A tryptophan, lying next to a leucine on one helix, stands out in a site otherwise crowded with aspartates and glutamates. The site belongs to a DUF4259 domain-containing protein from Micromonospora, and the design set against it is a 68-residue helical minibinder. Every structure here is a model, so each effect on binding is a prediction and not a measurement.

Target sequence: MGAWDDGPFDNDSAADWCGDLHDADPPARPAMVRAALTTAALDTGYLDHDDAASAIAAAAIVASQMPGGEPITSPYAPDFLLAGESLDLDDDLPQLAVEALDRVLGHDSEWRSLWGEAGVSEFPQINKLRAVLSGPPELPGQIALL

Starting design: SERERERRIRRLPLDLRIKSARKFLNSGEFSESKIRRKIARFEHHRDEFVEEGLGDIREELVRRLRAL

The binder's first helix runs along the target's Leu114, Trp115 and Ala118, while its second faces the target's Asp16, Asp20 and Asp23. Each trial makes one or more swaps in the reference, the best binder so far, which at first is the starting design.

Trial 1 swaps glutamate 6 to tyrosine, and the result is expected to be a weaker binder. Neither side chain makes steady contact with the target from this spot on the first helix, so the interface does not explain the loss.

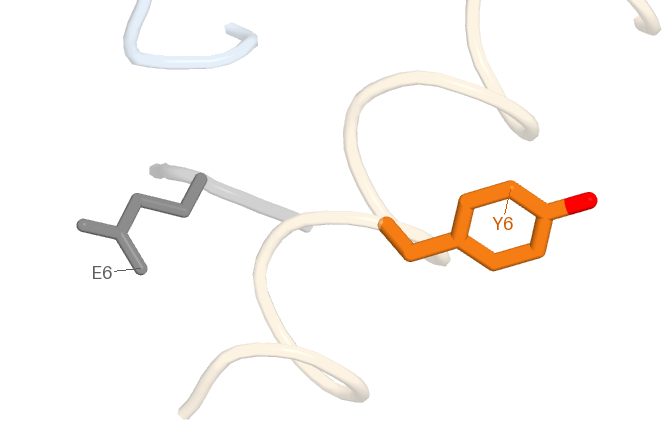
Glutamate 6 to tyrosine, with the old binder laid onto the new pose and the old side chain in gray, the new in orange; target residues, blue in close-ups, are too distant to appear. The close-ups each come from a single predicted structure, whose polar contacts are dashed; the description keeps to bonds found in a majority of the models.

Trial 2 combines leucine 12 to glycine, serine 20 to methionine and lysine 34 to methionine. Much weaker binding is expected, and no reliable pose emerges. In the reference, these positions pack against the target's Leu114 and Trp115, hydrogen-bond to its Asp16 and form a salt bridge with its Asp20, respectively. Glycine has no side chain to pack and methionine has no charge, so any of the swaps could contribute.

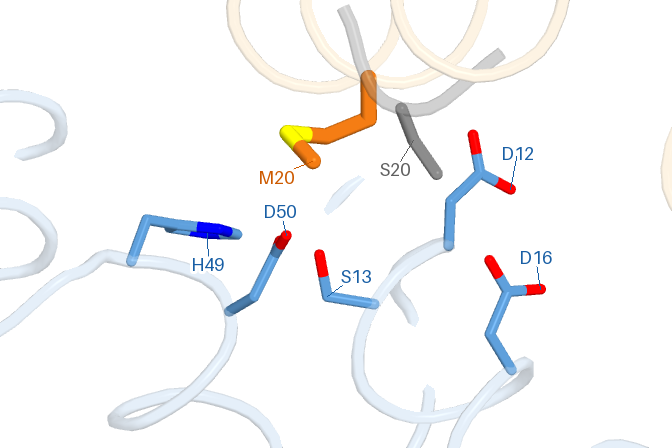
Serine 20 to methionine, with the target's Asp12, Ser13, Asp16, His49 and Asp50.

In trial 3, glutamate 6 to aspartate, leucine 12 to methionine and lysine 38 to asparagine give what is expected to be a far weaker binder. Again the model cannot place it with confidence. Methionine is still hydrophobic, but asparagine cannot reproduce the salt bridge from the binder's Lys38 to the target's Asp16. That is a plausible cost, though it is not isolated.

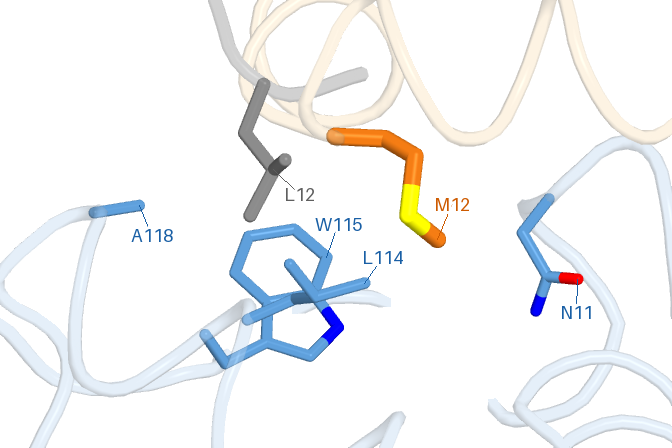
Leucine 12 to methionine, with the target's Asn11, Leu114, Trp115 and Ala118.

Trial 4 changes lysine 19 to arginine, which is expected to make a stronger binder. Both side chains reach from the first helix to form a salt bridge with the target's Glu110. With the partner unchanged, the gain may come from arginine's longer reach and flat guanidinium group, which suits a carboxylate. This design becomes the reference.

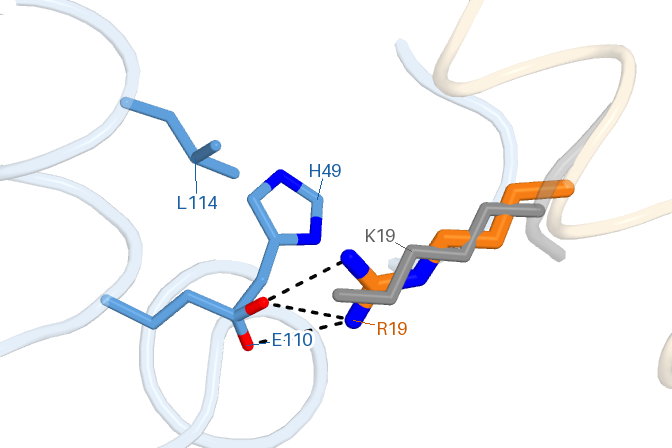
Lysine 19 to arginine, with the target's His49, Glu110 and Leu114.

Trial 5 makes three swaps: arginine 5 to isoleucine, arginine 10 to tyrosine and arginine 41 to histidine. The variant is expected to bind much more weakly. The binder's Ile5 only grazes the target's Ala118, whereas arginine hydrogen-bonded to the backbone of its Gly119. The binder's His41 rests against the target's Asn11, Asp12 and Tyr76 but gives up the salt bridge to Asp16, and the binder's Arg37 loses its bridge to the target's Asp23. Position 10 stays out of contact.

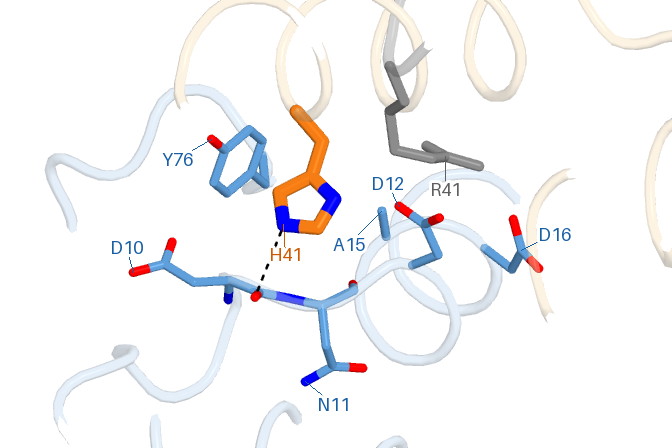
Arginine 41 to histidine, with the target's Asp10, Asn11, Asp12, Ala15, Asp16 and Tyr76.

Trial 6 brings together glutamate 29 to aspartate, histidine 44 to aspartate and glutamate 51 to serine, for a design expected to be a stronger binder. On the second helix, His44 hardly reached the target's Tyr76, while Asp44 hydrogen-bonds to it, as a carboxylate readily does with a tyrosine hydroxyl. Binder positions 29 and 51 have no steady contact before or after. The new bond is a possible explanation, but the swaps are tested only as a group, and all three enter the reference.

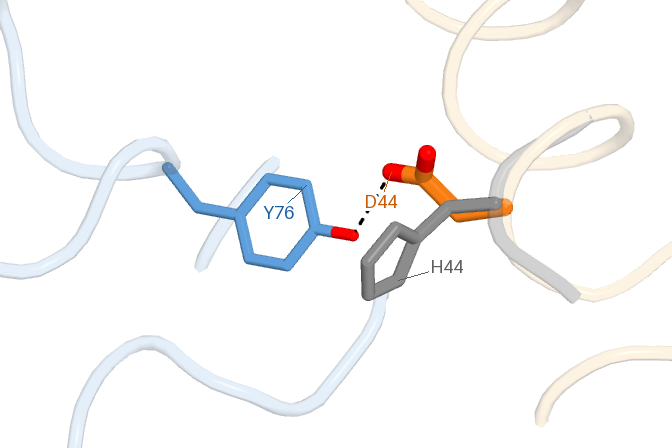
Histidine 44 to aspartate, with the target's Tyr76.

With arginine 5 to leucine, lysine 34 to asparagine and histidine 45 to leucine, trial 7 is expected to yield a much weaker binder. The binder's Leu5 still lies against the target's Gly119 but cannot hydrogen-bond to it. At position 34, a salt bridge with the target's Asp20 becomes a neutral hydrogen bond, and position 45 loses its faint touch on the target's Tyr76. The binder's Arg8 also releases the backbone of the target's Glu117 and Ala118. A new salt bridge from the binder's Arg17 to the target's Asp12 evidently does not compensate.

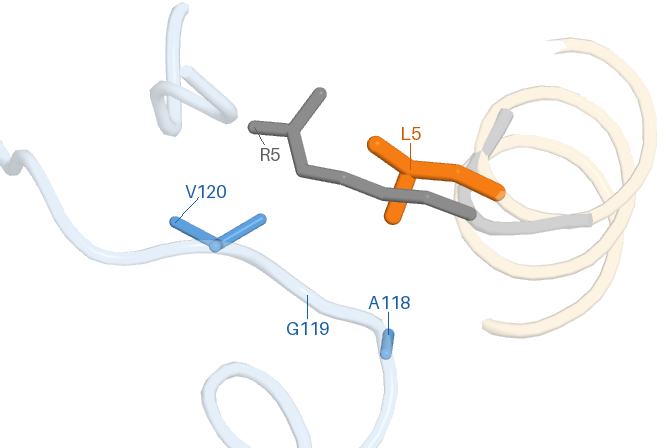
Arginine 5 to leucine, with the target's Ala118, Gly119 and Val120.

Trial 8 swaps leucine 16 to tyrosine alone, and a far weaker binder is expected. The ring keeps leucine's contact with the target's His49 and adds one with Leu114, but the pose shifts. The binder's Arg5 leaves the target's Gly119, and its Arg8 loses hold of the target backbone. Tyrosine is probably too bulky to let the first helix sit as before.

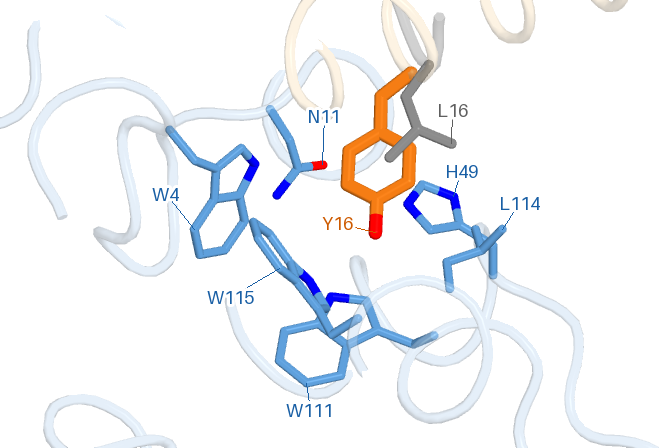
Leucine 16 to tyrosine, with the target's Trp4, Asn11, His49, Trp111, Leu114 and Trp115.

Trial 9 tries arginine 8 to serine, arginine 17 to lysine and aspartate 44 to isoleucine, which together are expected to weaken binding greatly. All three positions keep their packing or proximity to the target, at its Ala118, Asp12 and Tyr76 respectively. However, the short serine makes no hydrogen bonds to the target backbone, and isoleucine cannot form one with Tyr76. The binder's Lys38 also loses a salt bridge to the target's Asp12. Touching the same residues seems a poor substitute for bonding to them.

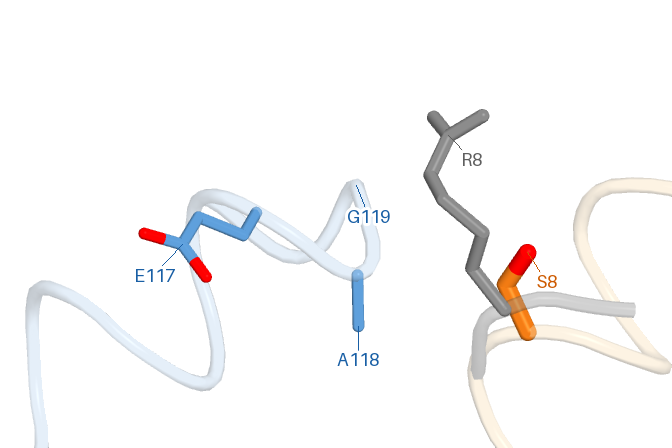
Arginine 8 to serine, with the target's Glu117, Ala118 and Gly119.

In trial 10, arginine 5 to lysine is paired with arginine 19 to histidine. The pair is expected to make a much weaker binder. The binder's Lys5 preserves the contacts with the target's Gly119, but His19, shorter and mostly uncharged, makes no steady contact where arginine paired with the target's Glu110. That makes position 19 the likelier cause, although the binder's Arg8 and Lys38 also lose bonds to the target's Ala118 and Asp12, respectively.

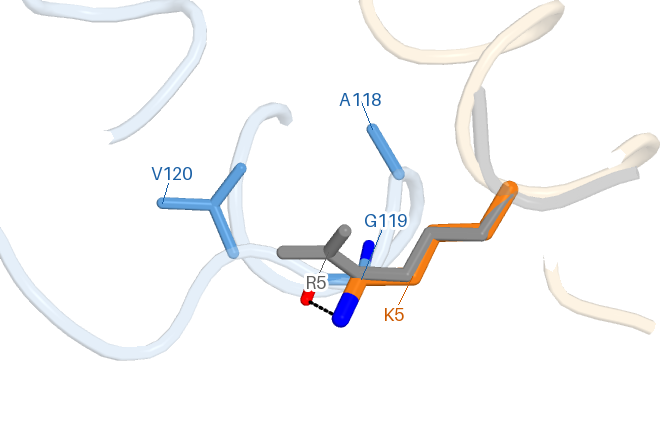
Arginine 5 to lysine, with the target's Ala118, Gly119 and Val120.

Trial 11, lysine 38 to tyrosine, is expected to bind more weakly than the reference. Tyrosine packs against the target's Asp16 and hydrogen-bonds to it, replacing salt bridges to both Asp12 and Asp16. The binder's Arg17 and Arg41 pick up contacts with the target's Asp12, but Arg41 comes away from its Ala15 and Tyr76. This acidic patch appears to prefer a charged partner to a neutral donor.

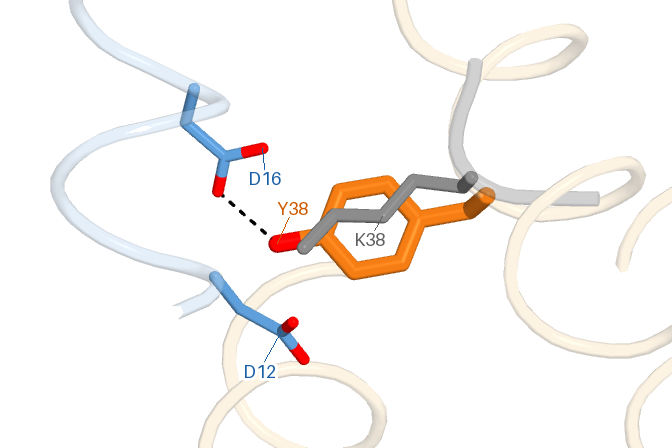
Lysine 38 to tyrosine, with the target's Asp12 and Asp16.

Trial 12 introduces arginine 5 to threonine, arginine 8 to tryptophan and arginine 41 to leucine. The expectation is a far weaker binder. The binder's Thr5 has no steady contact, and Trp8 lies on the target's Ala118 without bonding to the backbone. The binder's Leu41 still packs against the target's Ala15 and Tyr76 but cannot form salt bridges with its Asp12 and Asp16. The pose shifts, perhaps because both helices lose polar anchors at once.

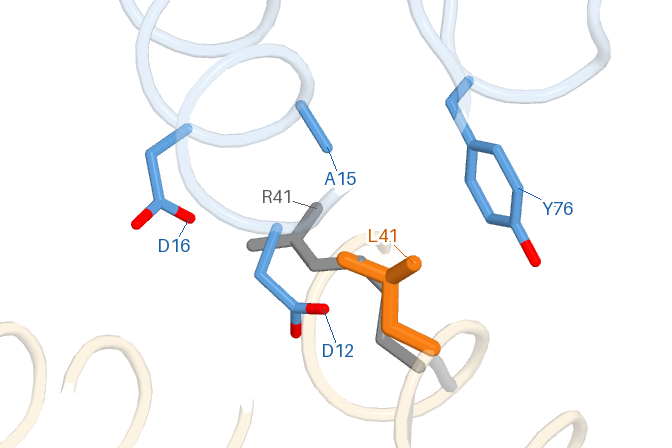
Arginine 41 to leucine, with the target's Asp12, Ala15, Asp16 and Tyr76.

Arginine 17 to isoleucine, arginine 19 to glutamate and serine 20 to asparagine make up trial 13, which is expected to be a much weaker binder. No trustworthy pose is found. In the reference, binder positions 17 and 20 lie against the target's Asp12, and position 19 pairs with its Glu110. Glutamate would put like charges face to face there, a likely contributor among the three swaps.

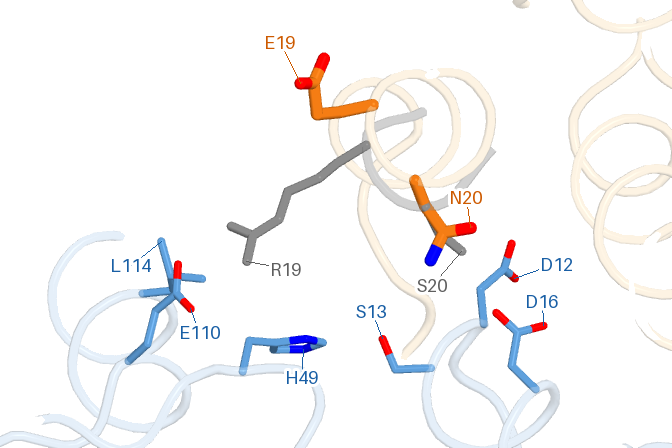
Serine 20 to asparagine and arginine 19 to glutamate, laid onto the earlier design's pose, with the target's Asp12, Ser13, Asp16, His49, Glu110 and Leu114.

Trial 14 swaps leucine 12 to arginine, and weaker binding is expected. Arginine hydrogen-bonds to the backbone of the target's Leu114 and packs against its Trp115 and Ala118, but leucine's packing on Leu114 is gone. Even on this acidic target, a charge may be costly when set against a hydrophobic patch.

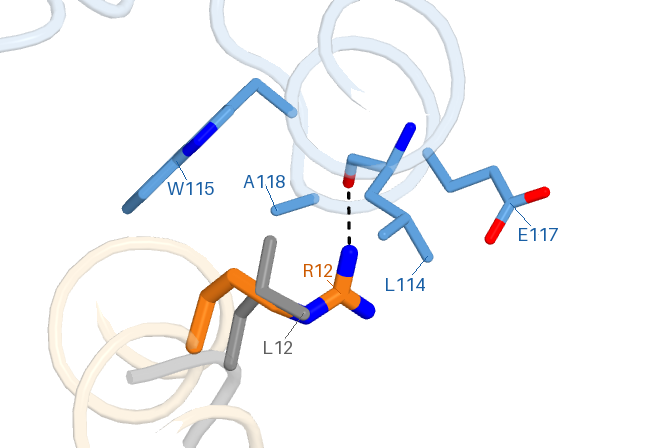
Leucine 12 to arginine, with the target's Leu114, Trp115, Glu117 and Ala118.

Trial 15 pairs proline 13 to lysine with serine 20 to valine, and the design is expected to be a stronger binder. Like proline, the binder's Lys13 packs against the target's Trp115, but its charged tip also forms salt bridges with the target's Asp5 and Asp6. Valine rests against the target's Asp12, as serine did. The binder's Ile9 gains contact with Trp115 and its Arg17 gains a salt bridge to Asp12, while its Arg5 and Arg8 give up backbone bonds to the target's Gly119 and Glu117. Lysine offers the more obvious explanation, though neither swap is tested alone. Both are kept in the new reference.

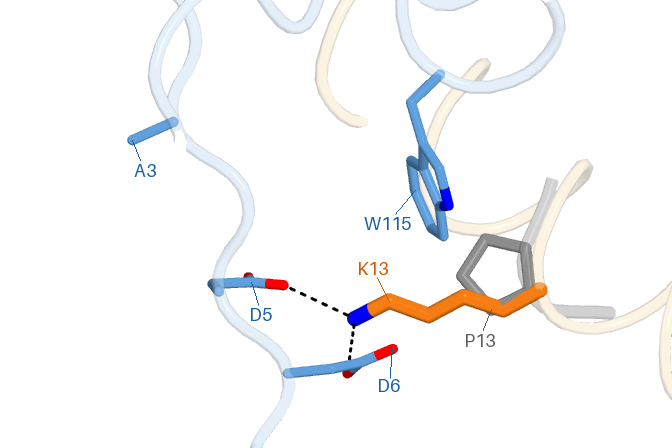
Proline 13 to lysine, with the target's Ala3, Asp5, Asp6 and Trp115.

Trial 16 combines arginine 8 to lysine, leucine 12 to phenylalanine and leucine 16 to methionine, giving what is expected to be a weaker binder. The binder's Phe12 covers the target's Leu114 and Trp115 and extends to Ala118, and Met16 stays against the target's His49. However, the binder's Lys8 lacks arginine's hydrogen bond to the target's Ala118 backbone, and Lys13 loses its bridge to the target's Asp5. These polar losses may outweigh the wider packing.

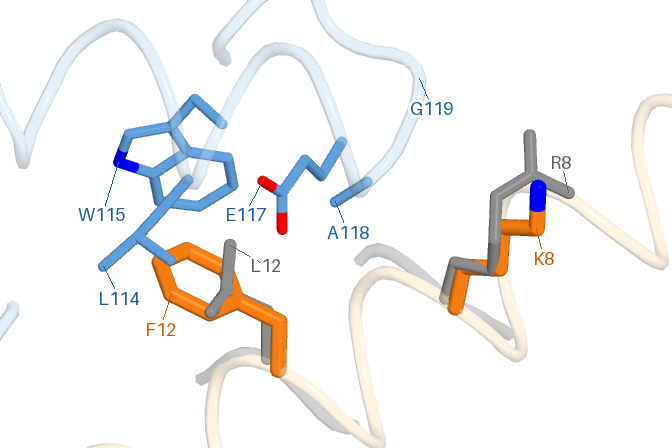
Leucine 12 to phenylalanine and arginine 8 to lysine, with the target's Leu114, Trp115, Glu117, Ala118 and Gly119.

Trial 17 makes the swaps arginine 19 to lysine, lysine 38 to arginine and glutamate 48 to aspartate. Binding is expected to be far weaker. By now the reference's Arg19 spans the target's Asp48 and Glu110, whereas lysine holds only Glu110, consistent with trial 4. The binder's Arg38 adds a salt bridge to the target's Asp12, but its Arg37 lets go of the target's Gly19 and Asp23, and its Asp44 loses the bond to Tyr76. Binder position 48 remains out of contact. Swaps that preserve charge can evidently still disturb the interface.

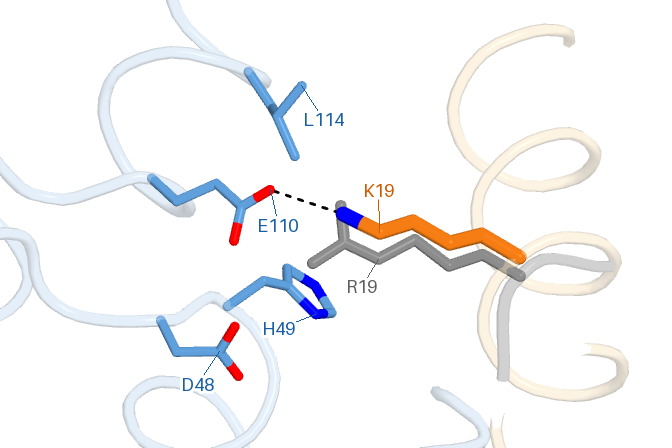
Arginine 19 to lysine, with the target's Asp48, His49, Glu110 and Leu114.

The best design overall is the one from trial 15, which is expected to be a much stronger binder than the start. It carries Lys13, Arg19, Val20, Asp29, Asp44 and Ser51, and its interface is modeled with confidence.

Final design: SERERERRIRRLKLDLRIRVARKFLNSGDFSESKIRRKIARFEDHRDEFVSEGLGDIREELVRRLRAL

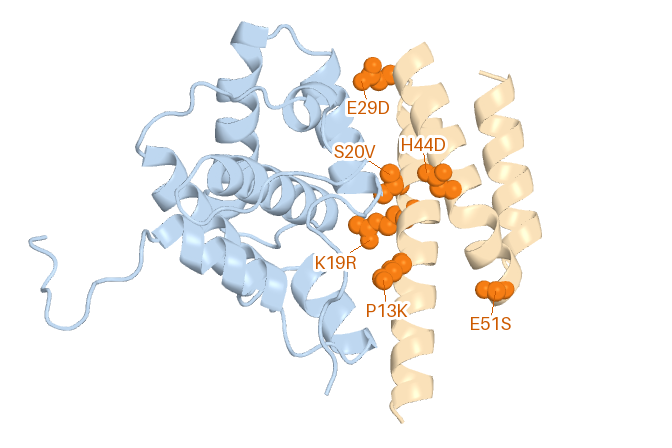
The whole final complex, with the target in pale blue, the binder in pale orange and side chains that differ from the start as orange spheres.

For this target, the predictions favor a small hydrophobic center surrounded by long, positively charged side chains. The binder's Ile9, Leu12 and Leu16 form that center, against the target's Leu114, Trp115, Val120 and His49. Around it, the first helix presents Lys13 to the target's Asp5 and Asp6, Arg17 to Asp12, Arg19 to Asp48 and Glu110, and Lys23 to Asp50. Its Arg5 and Arg8 hold the target near Ala118 and Gly119. The second helix presents Lys38 and Arg41 to the target's acidic patch at Asp12 and Asp16, and Ser33 and Arg37 to its Asp23. Polar groups at binder positions 44 and 45 hydrogen-bond to the target's Tyr76.

The clearest preferences come from single swaps, where the predictions favor arginine over lysine at binder position 19, leucine over arginine at 12, leucine over tyrosine at 16 and lysine over tyrosine at 38. The grouped swaps also suggest keeping the arginines at 5, 8 and 41. Avoid a charge or a bulky ring in the hydrophobic center, an acid opposite the target's Glu110, and neutral replacements for the side chains that pair with its carboxylates.